Designing a minibinder against a NifB/NifX family protein

Our target is a NifB/NifX family molybdenum-iron cluster-binding protein from Parasutterella secunda.

Here is its sequence: MKIAIPIKNENIYQHFGMAAAFKIYDVVNGQVASTKVEQTNGRGHGAMLDILLAENVNCVICGGIGDGAMQALKQADIKLYAGIDGVADEAVTSLLAGNLQSNLEAACSKHQHAHHGQCQHDNCGQRGDCHCDCGK

And here is the 86-residue minibinder we start from: SLYYNYQGMRLAPFTLYDMNGNVLMRMLYDPGWDAIIPLEVHQPIDENVKEAILDNAASIKEGQTRRIRAEVDGVERDYILVREVQ

Predicted starting complex, target first:
Amino acid sequence: MKIAIPIKNENIYQHFGMAAAFKIYDVVNGQVASTKVEQTNGRGHGAMLDILLAENVNCVICGGIGDGAMQALKQADIKLYAGIDGVADEAVTSLLAGNLQSNLEAACSKHQHAHHGQCQHDNCGQRGDCHCDCGK
Amino acid sequence: SLYYNYQGMRLAPFTLYDMNGNVLMRMLYDPGWDAIIPLEVHQPIDENVKEAILDNAASIKEGQTRRIRAEVDGVERDYILVREVQ
């Protein structure tokens, strides 16, 4: 299994489309076997997706992320843990221990809909007005 | 004058000024990817300034102006960020 995290230094970078690098974790038998850092070209969301596909990434852990990037990852069959903050290595440890959970409000701070201040990922009382796809 | 990303999401036009009123950069904000797409770059933009733009862009309404702050070479500097009318 390969996990990618957009990073700045040791920390999860909070602006997915502007990350200068991914830290990629190769997990074998539930443990990190190796890591590497892949530089982005610093521009263009297409280049970021190309890196994830070329590296055969199965899972992304990130902070802030917009609906377009989430949809692209879903279409590529990449599992997403979003709204995560802090040290990248610690997030991977938490994932492998079964303790990592997406923070949908932190990931999609701007997806306000008719139900102001609310994001009901699996159940929106207002049909059609809920555009929150964060962390599906 | 509106642009769309490759997934059909609308892009928002912004202009960054220094405190003297000089245009530093014109750009599009892509809310789908949380990314800046430069259109005109009049001088190099510090990475901390780009981060300050990203921290603010989603909450700035069309036609709104916001003063933003970033550390450049150890000094806090102010900038004016404008979301242009589309």

Nothing here has been tested at the bench, so every structure and every effect on binding is a model's prediction.

Our first variant combines G32R, in a binder loop, with P38Y, in the third strand, and it is predicted to be very harmful compared with the starting design, our baseline. The backbone of Gly32 normally hydrogen bonds to that of the target's Gly68 and Ala69, while Pro38 has no lasting partner. The variant cannot be placed reliably on the target. Such a close approach may leave no room for arginine, but replacing the proline could also disturb the strand.

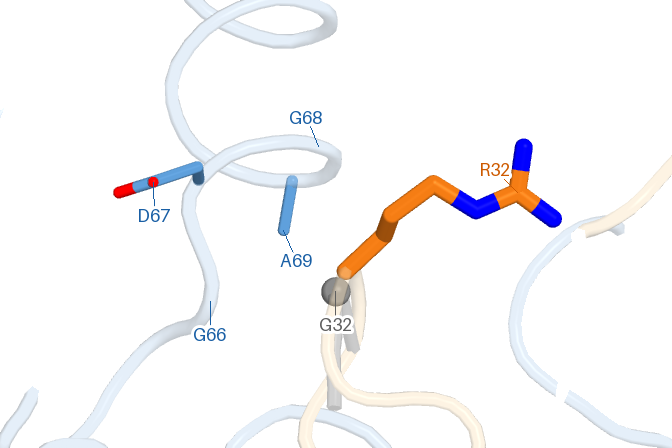
G32R beside target residues Gly66 to Ala69, with the old side chain in gray, the new one in orange and the target's residues in blue. The close-ups each come from a single predicted structure, whose polar contacts are dashed; a bond that most other predictions lack is treated as absent in the text.

Next comes Q7F, in another loop, and the prediction is that it is harmful. Gln7 lies against the target's Gly68 and hydrogen bonds to its backbone. A phenylalanine side chain cannot make that bond and needs more space, which may be why no dependable complex emerges.

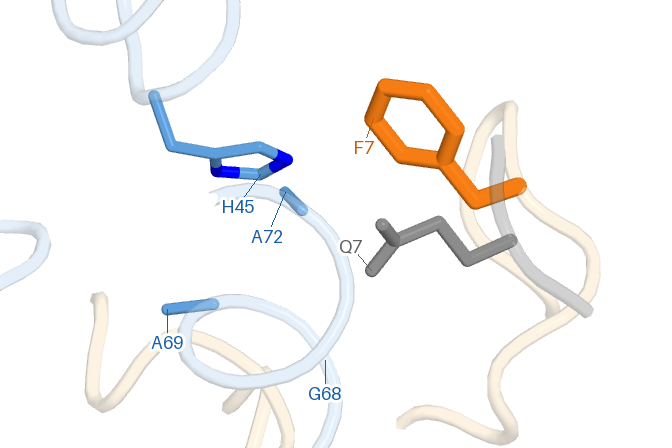
Q7F with the target's His45, Gly68, Ala69 and Ala72.

Pairing D30E in the second strand with D55S in the first helix is predicted to be harmful. In the baseline, Asp30 hydrogen bonds to the target's His45, and Asp55 to its His15. Glutamate keeps the charge but reaches farther, while serine is shorter and neutral. Either could spoil a bond, but the variant's position on the target is too uncertain to tell us.

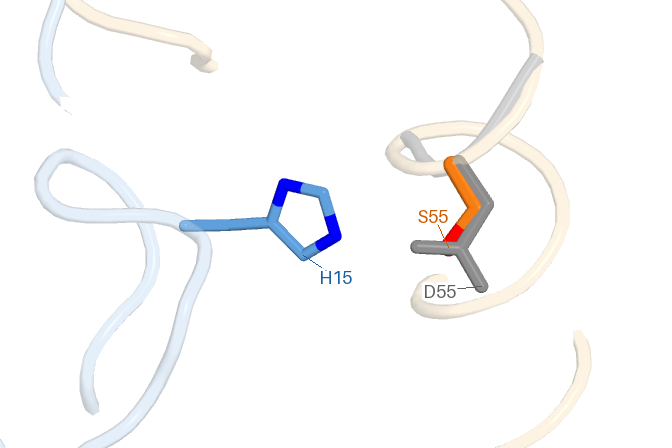
D55S near the target's His15, with the variant laid onto the baseline's pose.

Now take I37Y in the third strand together with E51D in the first helix. This variant is predicted to be helpful. Ile37 has no regular contact, whereas Tyr37 rests against the target's His45 and hydrogen bonds to it, as the binder's Asp30 gives up its own bond to that histidine. Asp51 preserves the salt bridge that Glu51 makes with the target's Lys8, and also touches and hydrogen bonds to its Tyr13. Both positions gain partners, so we cannot divide the credit. We carry both mutations into the new baseline.

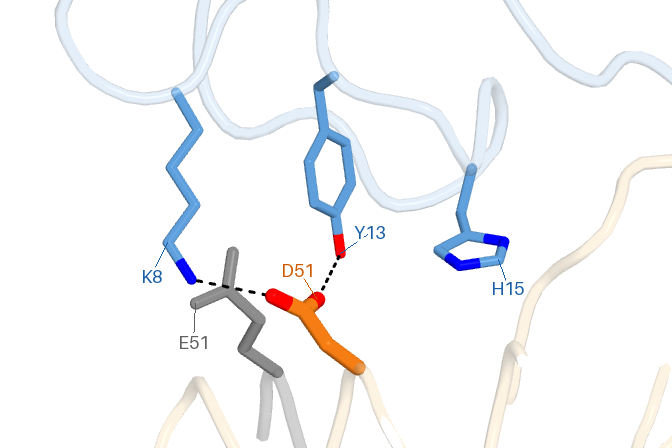
E51D among the target's Lys8, Tyr13 and His15.

What about W33S, in the loop before the third strand? It is predicted to be harmless, leaving us about where we were. Trp33 spreads its rings across the target's Phe16, His45, Gly68, Ala69 and Ala72, and makes a backbone hydrogen bond with Gly17. Serine keeps that bond, sits against the target's Gly44 and His45, and hydrogen bonds to the latter. The binder shifts, so its Ala35 leaves Gly17 while its Ile36, Tyr37 and Pro38 meet the target's Arg43. Those gains may offset the missing rings. With no net benefit, the baseline keeps tryptophan.

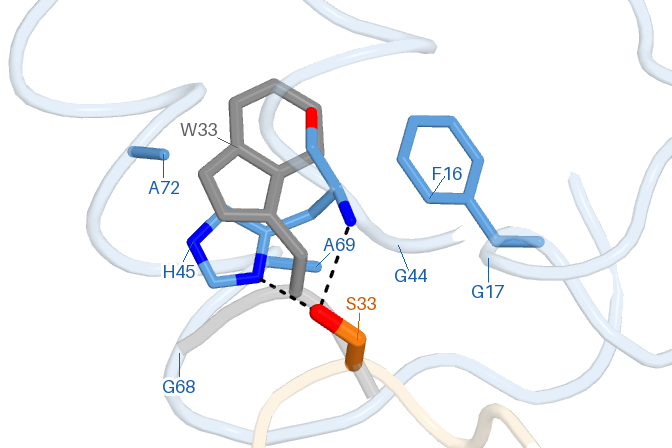
W33S with target residues including Phe16, Gly17, Gly44 and His45.

W33Q, combined with A58Q in the first helix, is predicted to be very harmful. Trp33 has the broad footprint we just saw, while Ala58 only grazes the target's His111. With both glutamines, the model finds no convincing way to dock the binder. It is tempting to blame the lost tryptophan, but serine is tolerated there on this same baseline, and A58Q is not tested alone.

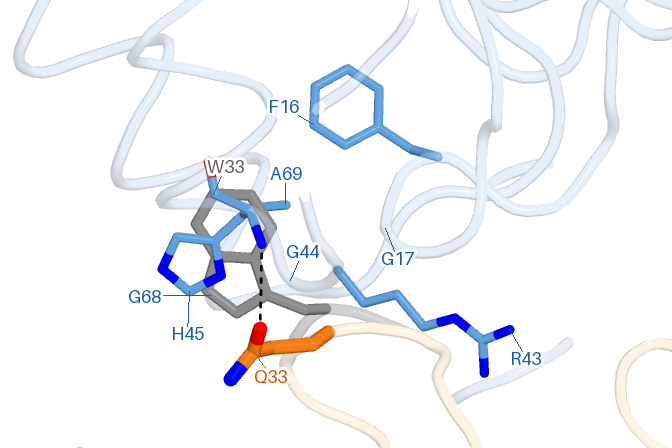
W33Q with target residues including Phe16, Arg43, His45 and Gly68.

We turn to K50D in the first helix, which is predicted to be very helpful. Lys50 has no consistent partner, but Asp50 forms a salt bridge with the target's Arg43. The binder's Ile36 also gains a backbone hydrogen bond to that arginine, and its Trp33 extends its contacts to the target's Gly44 and Met48. A reasonable reading is that reversing the charge turns repulsion into attraction and lets the neighboring interface settle. Asp50 joins the baseline.

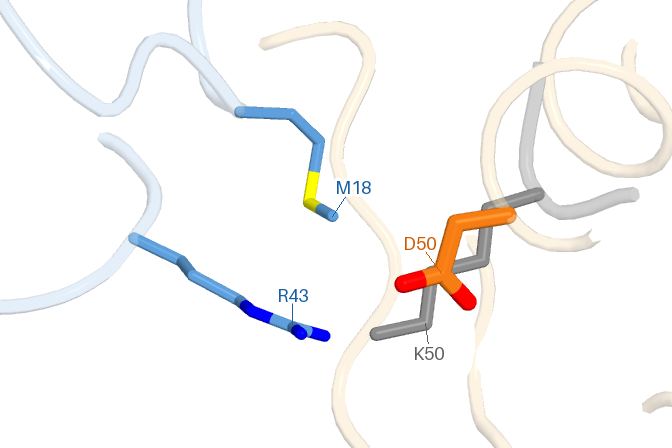
K50D beside the target's Met18 and Arg43.

On this baseline, the loop mutation W33F is predicted to do a great deal of harm. Phenylalanine retains the backbone bond with the target's Gly17 and still meets His45, Gly68 and Ala69, but it loses Phe16, Gly44, Met48 and Ala72. Being aromatic is apparently not enough, since the smaller ring covers only part of the site and brings none of the new hydrogen bonds we saw with serine.

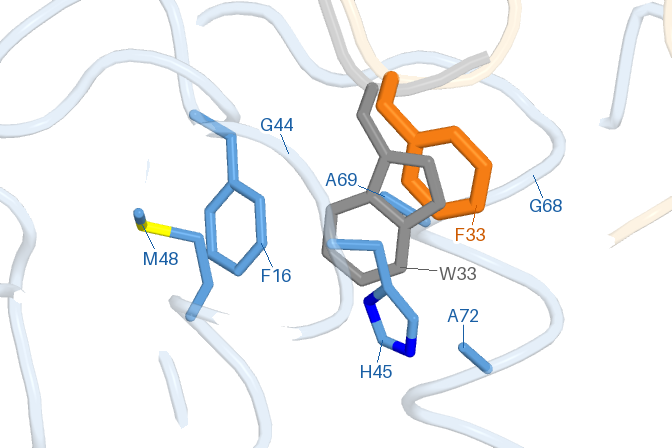
W33F with the target's Phe16, Gly44, His45, Met48, Gly68, Ala69 and Ala72.

One residue along, in the third strand, D34G is predicted to be very harmful. Asp34 leans on the target's His15 and hydrogen bonds to it, whereas glycine merely brushes His15, Gly17 and Met18. Farther away, the binder's Tyr37, Asp50 and Ala58 lose their respective contacts with the target's Gly44, Arg43 and Gln112. Removing a polar anchor and making the strand more flexible could both contribute.

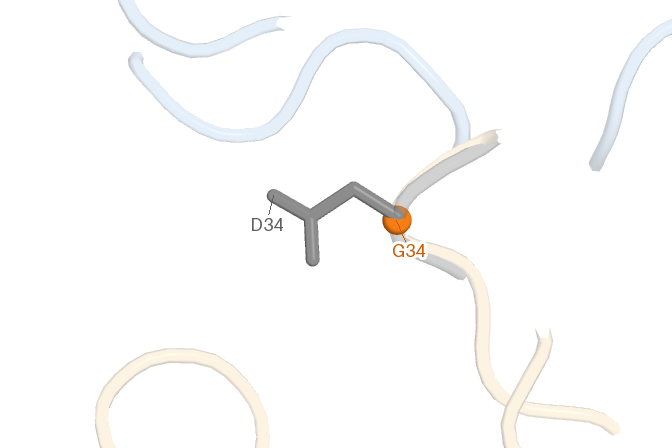
D34G with the old binder laid onto the new pose, and no target residue near enough to draw.

For W33H in the loop plus S59N in the first helix, the predicted effect is very harmful. The binder adopts a different orientation, in which His33 trades all of the tryptophan's partners for contact and a backbone bond with the target's Gly46, plus a hydrogen bond to the target's own Asp50. Asn59 loses the contact that Ser59 has with the target's His113. Histidine may be too small to hold the original arrangement, though we cannot separate the two mutations.

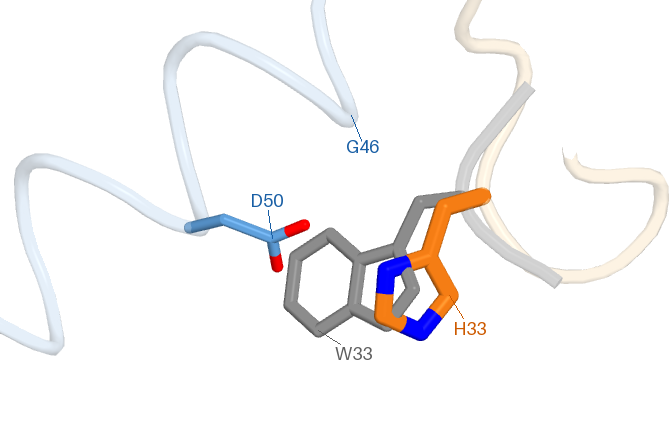
W33H near the target's Gly46 and Asp50, with the old binder laid onto the new pose.

Consider I36E in the third strand with L54N in the first helix. Together they are predicted to be very harmful. Glu36 keeps isoleucine's contact with the target's Met18 and its backbone bond to Arg43, and even adds a salt bridge to that arginine. Leu54 covers the target's His15 and Met18, but Asn54 reaches only His15, and the binder's Ala58 parts from the target's Gln112. Putting polar groups in place of hydrophobic ones around a methionine probably costs more than the salt bridge returns.

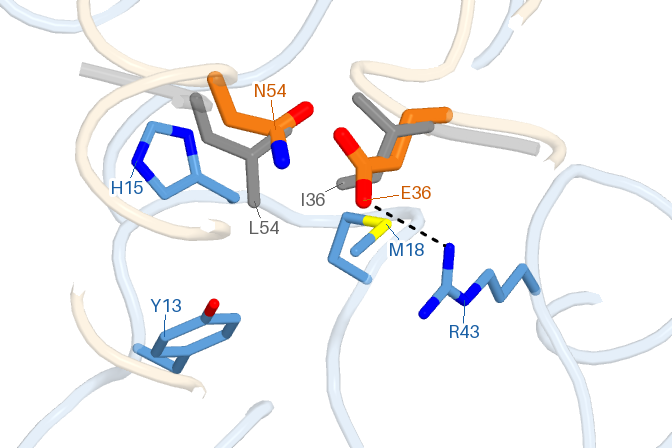
I36E and L54N with the target's Tyr13, His15, Met18 and Arg43.

Back in the loop, W33T is predicted to be strongly harmful. The binder docks differently, with Thr33 touching only the target's Gly46, and both the tryptophan's broad contacts and its bond to Gly17 disappear. Why should threonine differ so much from serine? Its branched side chain may prevent the same compensation, or tryptophan may matter more now that the binder carries Asp50. The contacts do not settle it.

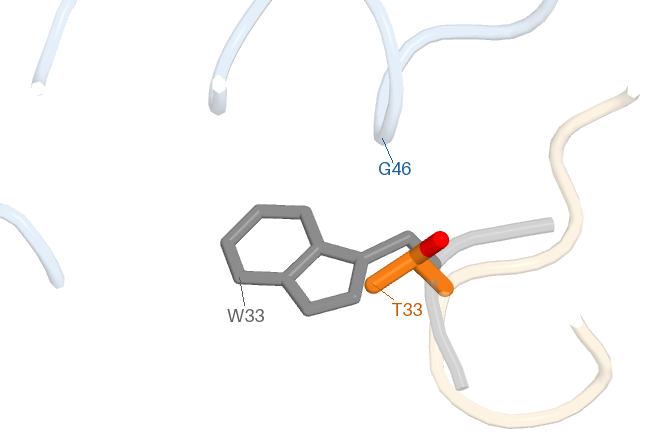
W33T near the target's Gly46, with the old binder laid onto the new pose.

The next variant has R10E in a loop and I36D in the third strand, a combination predicted to be very harmful. Neither arginine nor glutamate at position 10 engages the target consistently. Asp36 loses isoleucine's hold on the target's Met18 and Arg43, and the binder shifts. Its Tyr6 now reaches the target's His45, but its Asp50 and Ala58 separate from Arg43 and Gln112. This again suggests that position 36 suits a hydrophobic residue, although the charge reversal at position 10 could act indirectly.

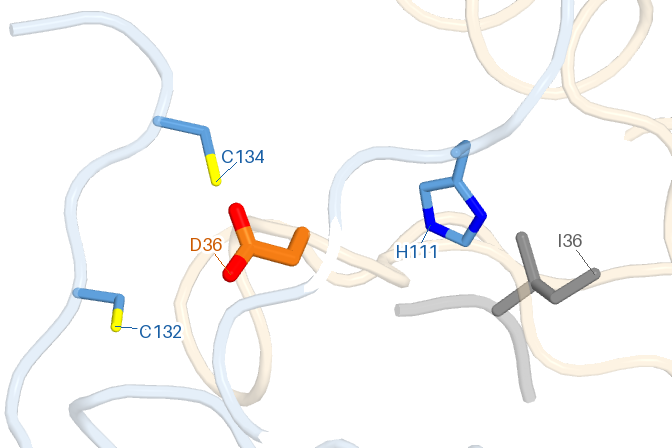
I36D with the target's His111, Cys132 and Cys134, the old binder laid onto the new pose.

Now Y6E, a loop mutation, is predicted to be very helpful. In the baseline, Tyr6 makes no persistent contact. Glu6 lies against the target's His45 and hydrogen bonds both to it and to the backbone of Gly46. Next door, the binder's Gln7 meets His45 and recovers its original contact and hydrogen bond with Gly68. A carboxylate can accept hydrogen bonds from both histidine and backbone amides, which plausibly secures this loop and outweighs the loss of the contacts between Ala58 and the target's His111 and Gln112. We add Glu6 to the baseline.

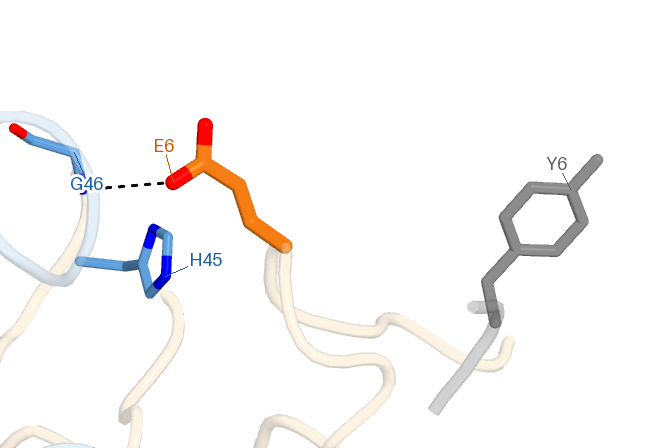
Y6E beside the target's His45 and Gly46, with the old binder laid onto the new pose.

In the first helix, the model predicts L54Q to be very harmful. Glutamine still touches the target's His15 and Met18, just as leucine does, but the binder's Asp50 no longer rests on Met18, nor its Asp51 on Tyr13. A polar amide may sit less well on this patch than leucine's hydrocarbon branches, an interpretation that also fits the variant containing L54N.

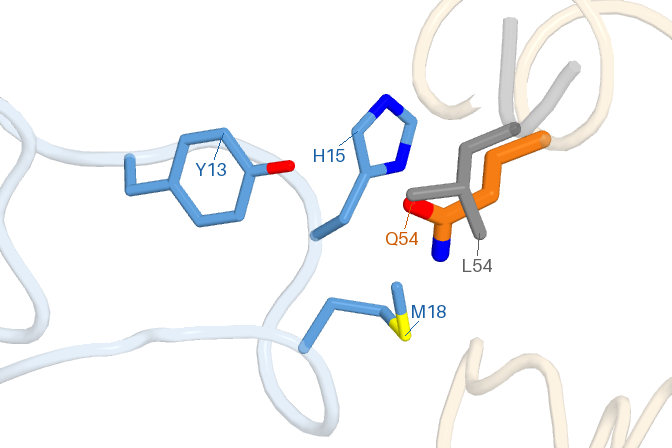
L54Q with the target's Tyr13, His15 and Met18.

Farther along that helix, S59A is predicted to be harmless, with essentially no change. In this baseline Ser59 has no stable contact with the target, and neither does Ala59, so the hydroxyl seems to matter little. We keep serine.

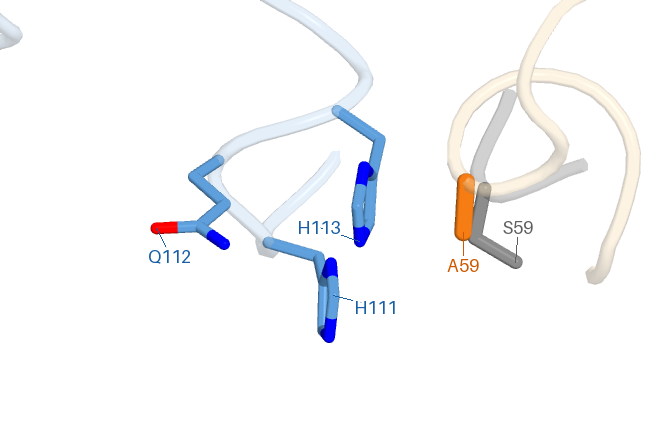
S59A near the target's His111, Gln112 and His113.

In the third strand, Y37P is predicted to be very harmful. Tyr37 by now lies along the target's Arg43 and Gly44, and with proline there is no trustworthy placement of the binder. Proline removes both the aromatic ring and a backbone hydrogen bond donor, so it may distort the strand as well as shrink the contact surface.

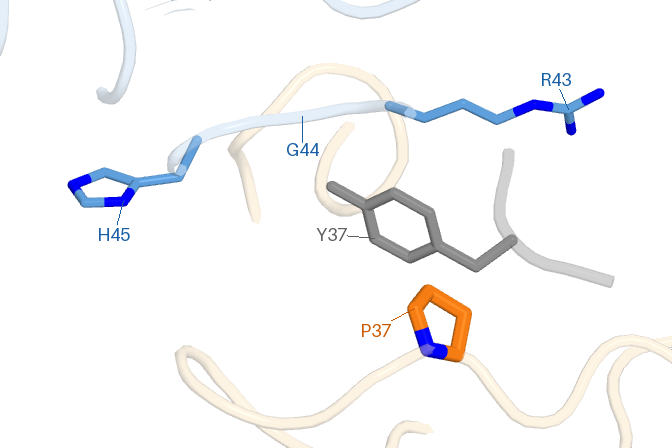
Y37P near the target's Arg43, Gly44 and His45, with the variant laid onto the baseline's pose.

The best design overall therefore carries Y6E, I37Y, K50D and E51D. It is predicted to be a large improvement on the start, and its interface is modelled with confidence.

Here is its sequence: SLYYNEQGMRLAPFTLYDMNGNVLMRMLYDPGWDAIYPLEVHQPIDENVDDAILDNAASIKEGQTRRIRAEVDGVERDYILVREVQ

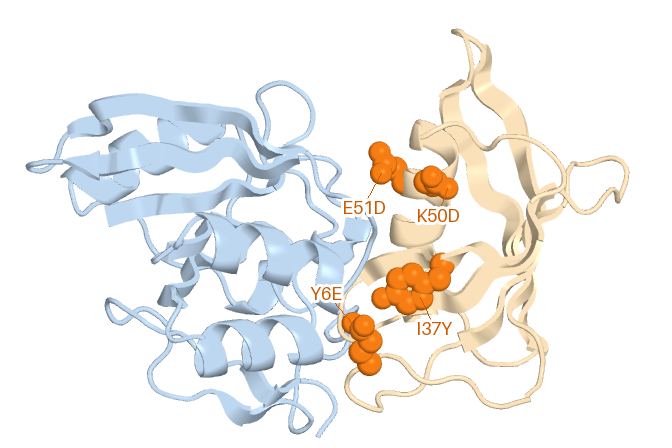
The whole final complex, with the target in pale blue, the binder in pale orange and the side chains that differ from the start as orange spheres.

So what does this target want from a binder? At the center, the predictions favor tryptophan at position 33, spanning the target's Phe16, His45, Met48 and the helix around Ala69. They favor keeping Gly32 for its close backbone approach to that helix, with Gln7 hydrogen bonding alongside. Around the target's Met18 they favor the hydrophobic side chains of Ala35, Ile36 and Leu54, and against its Arg43 and Gly44, the ring of Tyr37.

Around that center, the predictions favor acidic side chains with specific partners: Glu6 for the target's His45 and Gly46, Asp50 for its Arg43, Asp34 and Asp55 for its His15, and Asp51 for its Lys8 and Tyr13. The case is clearest for positions 6, 34 and 50, each of which is changed on its own.

They do not favor negative charge everywhere, though. The changes they steer us away from are polar or charged replacements beside the target's Met18, phenylalanine at position 7, glycine at 34, proline at 37, and smaller residues at 33, where only serine breaks even, and on an earlier baseline.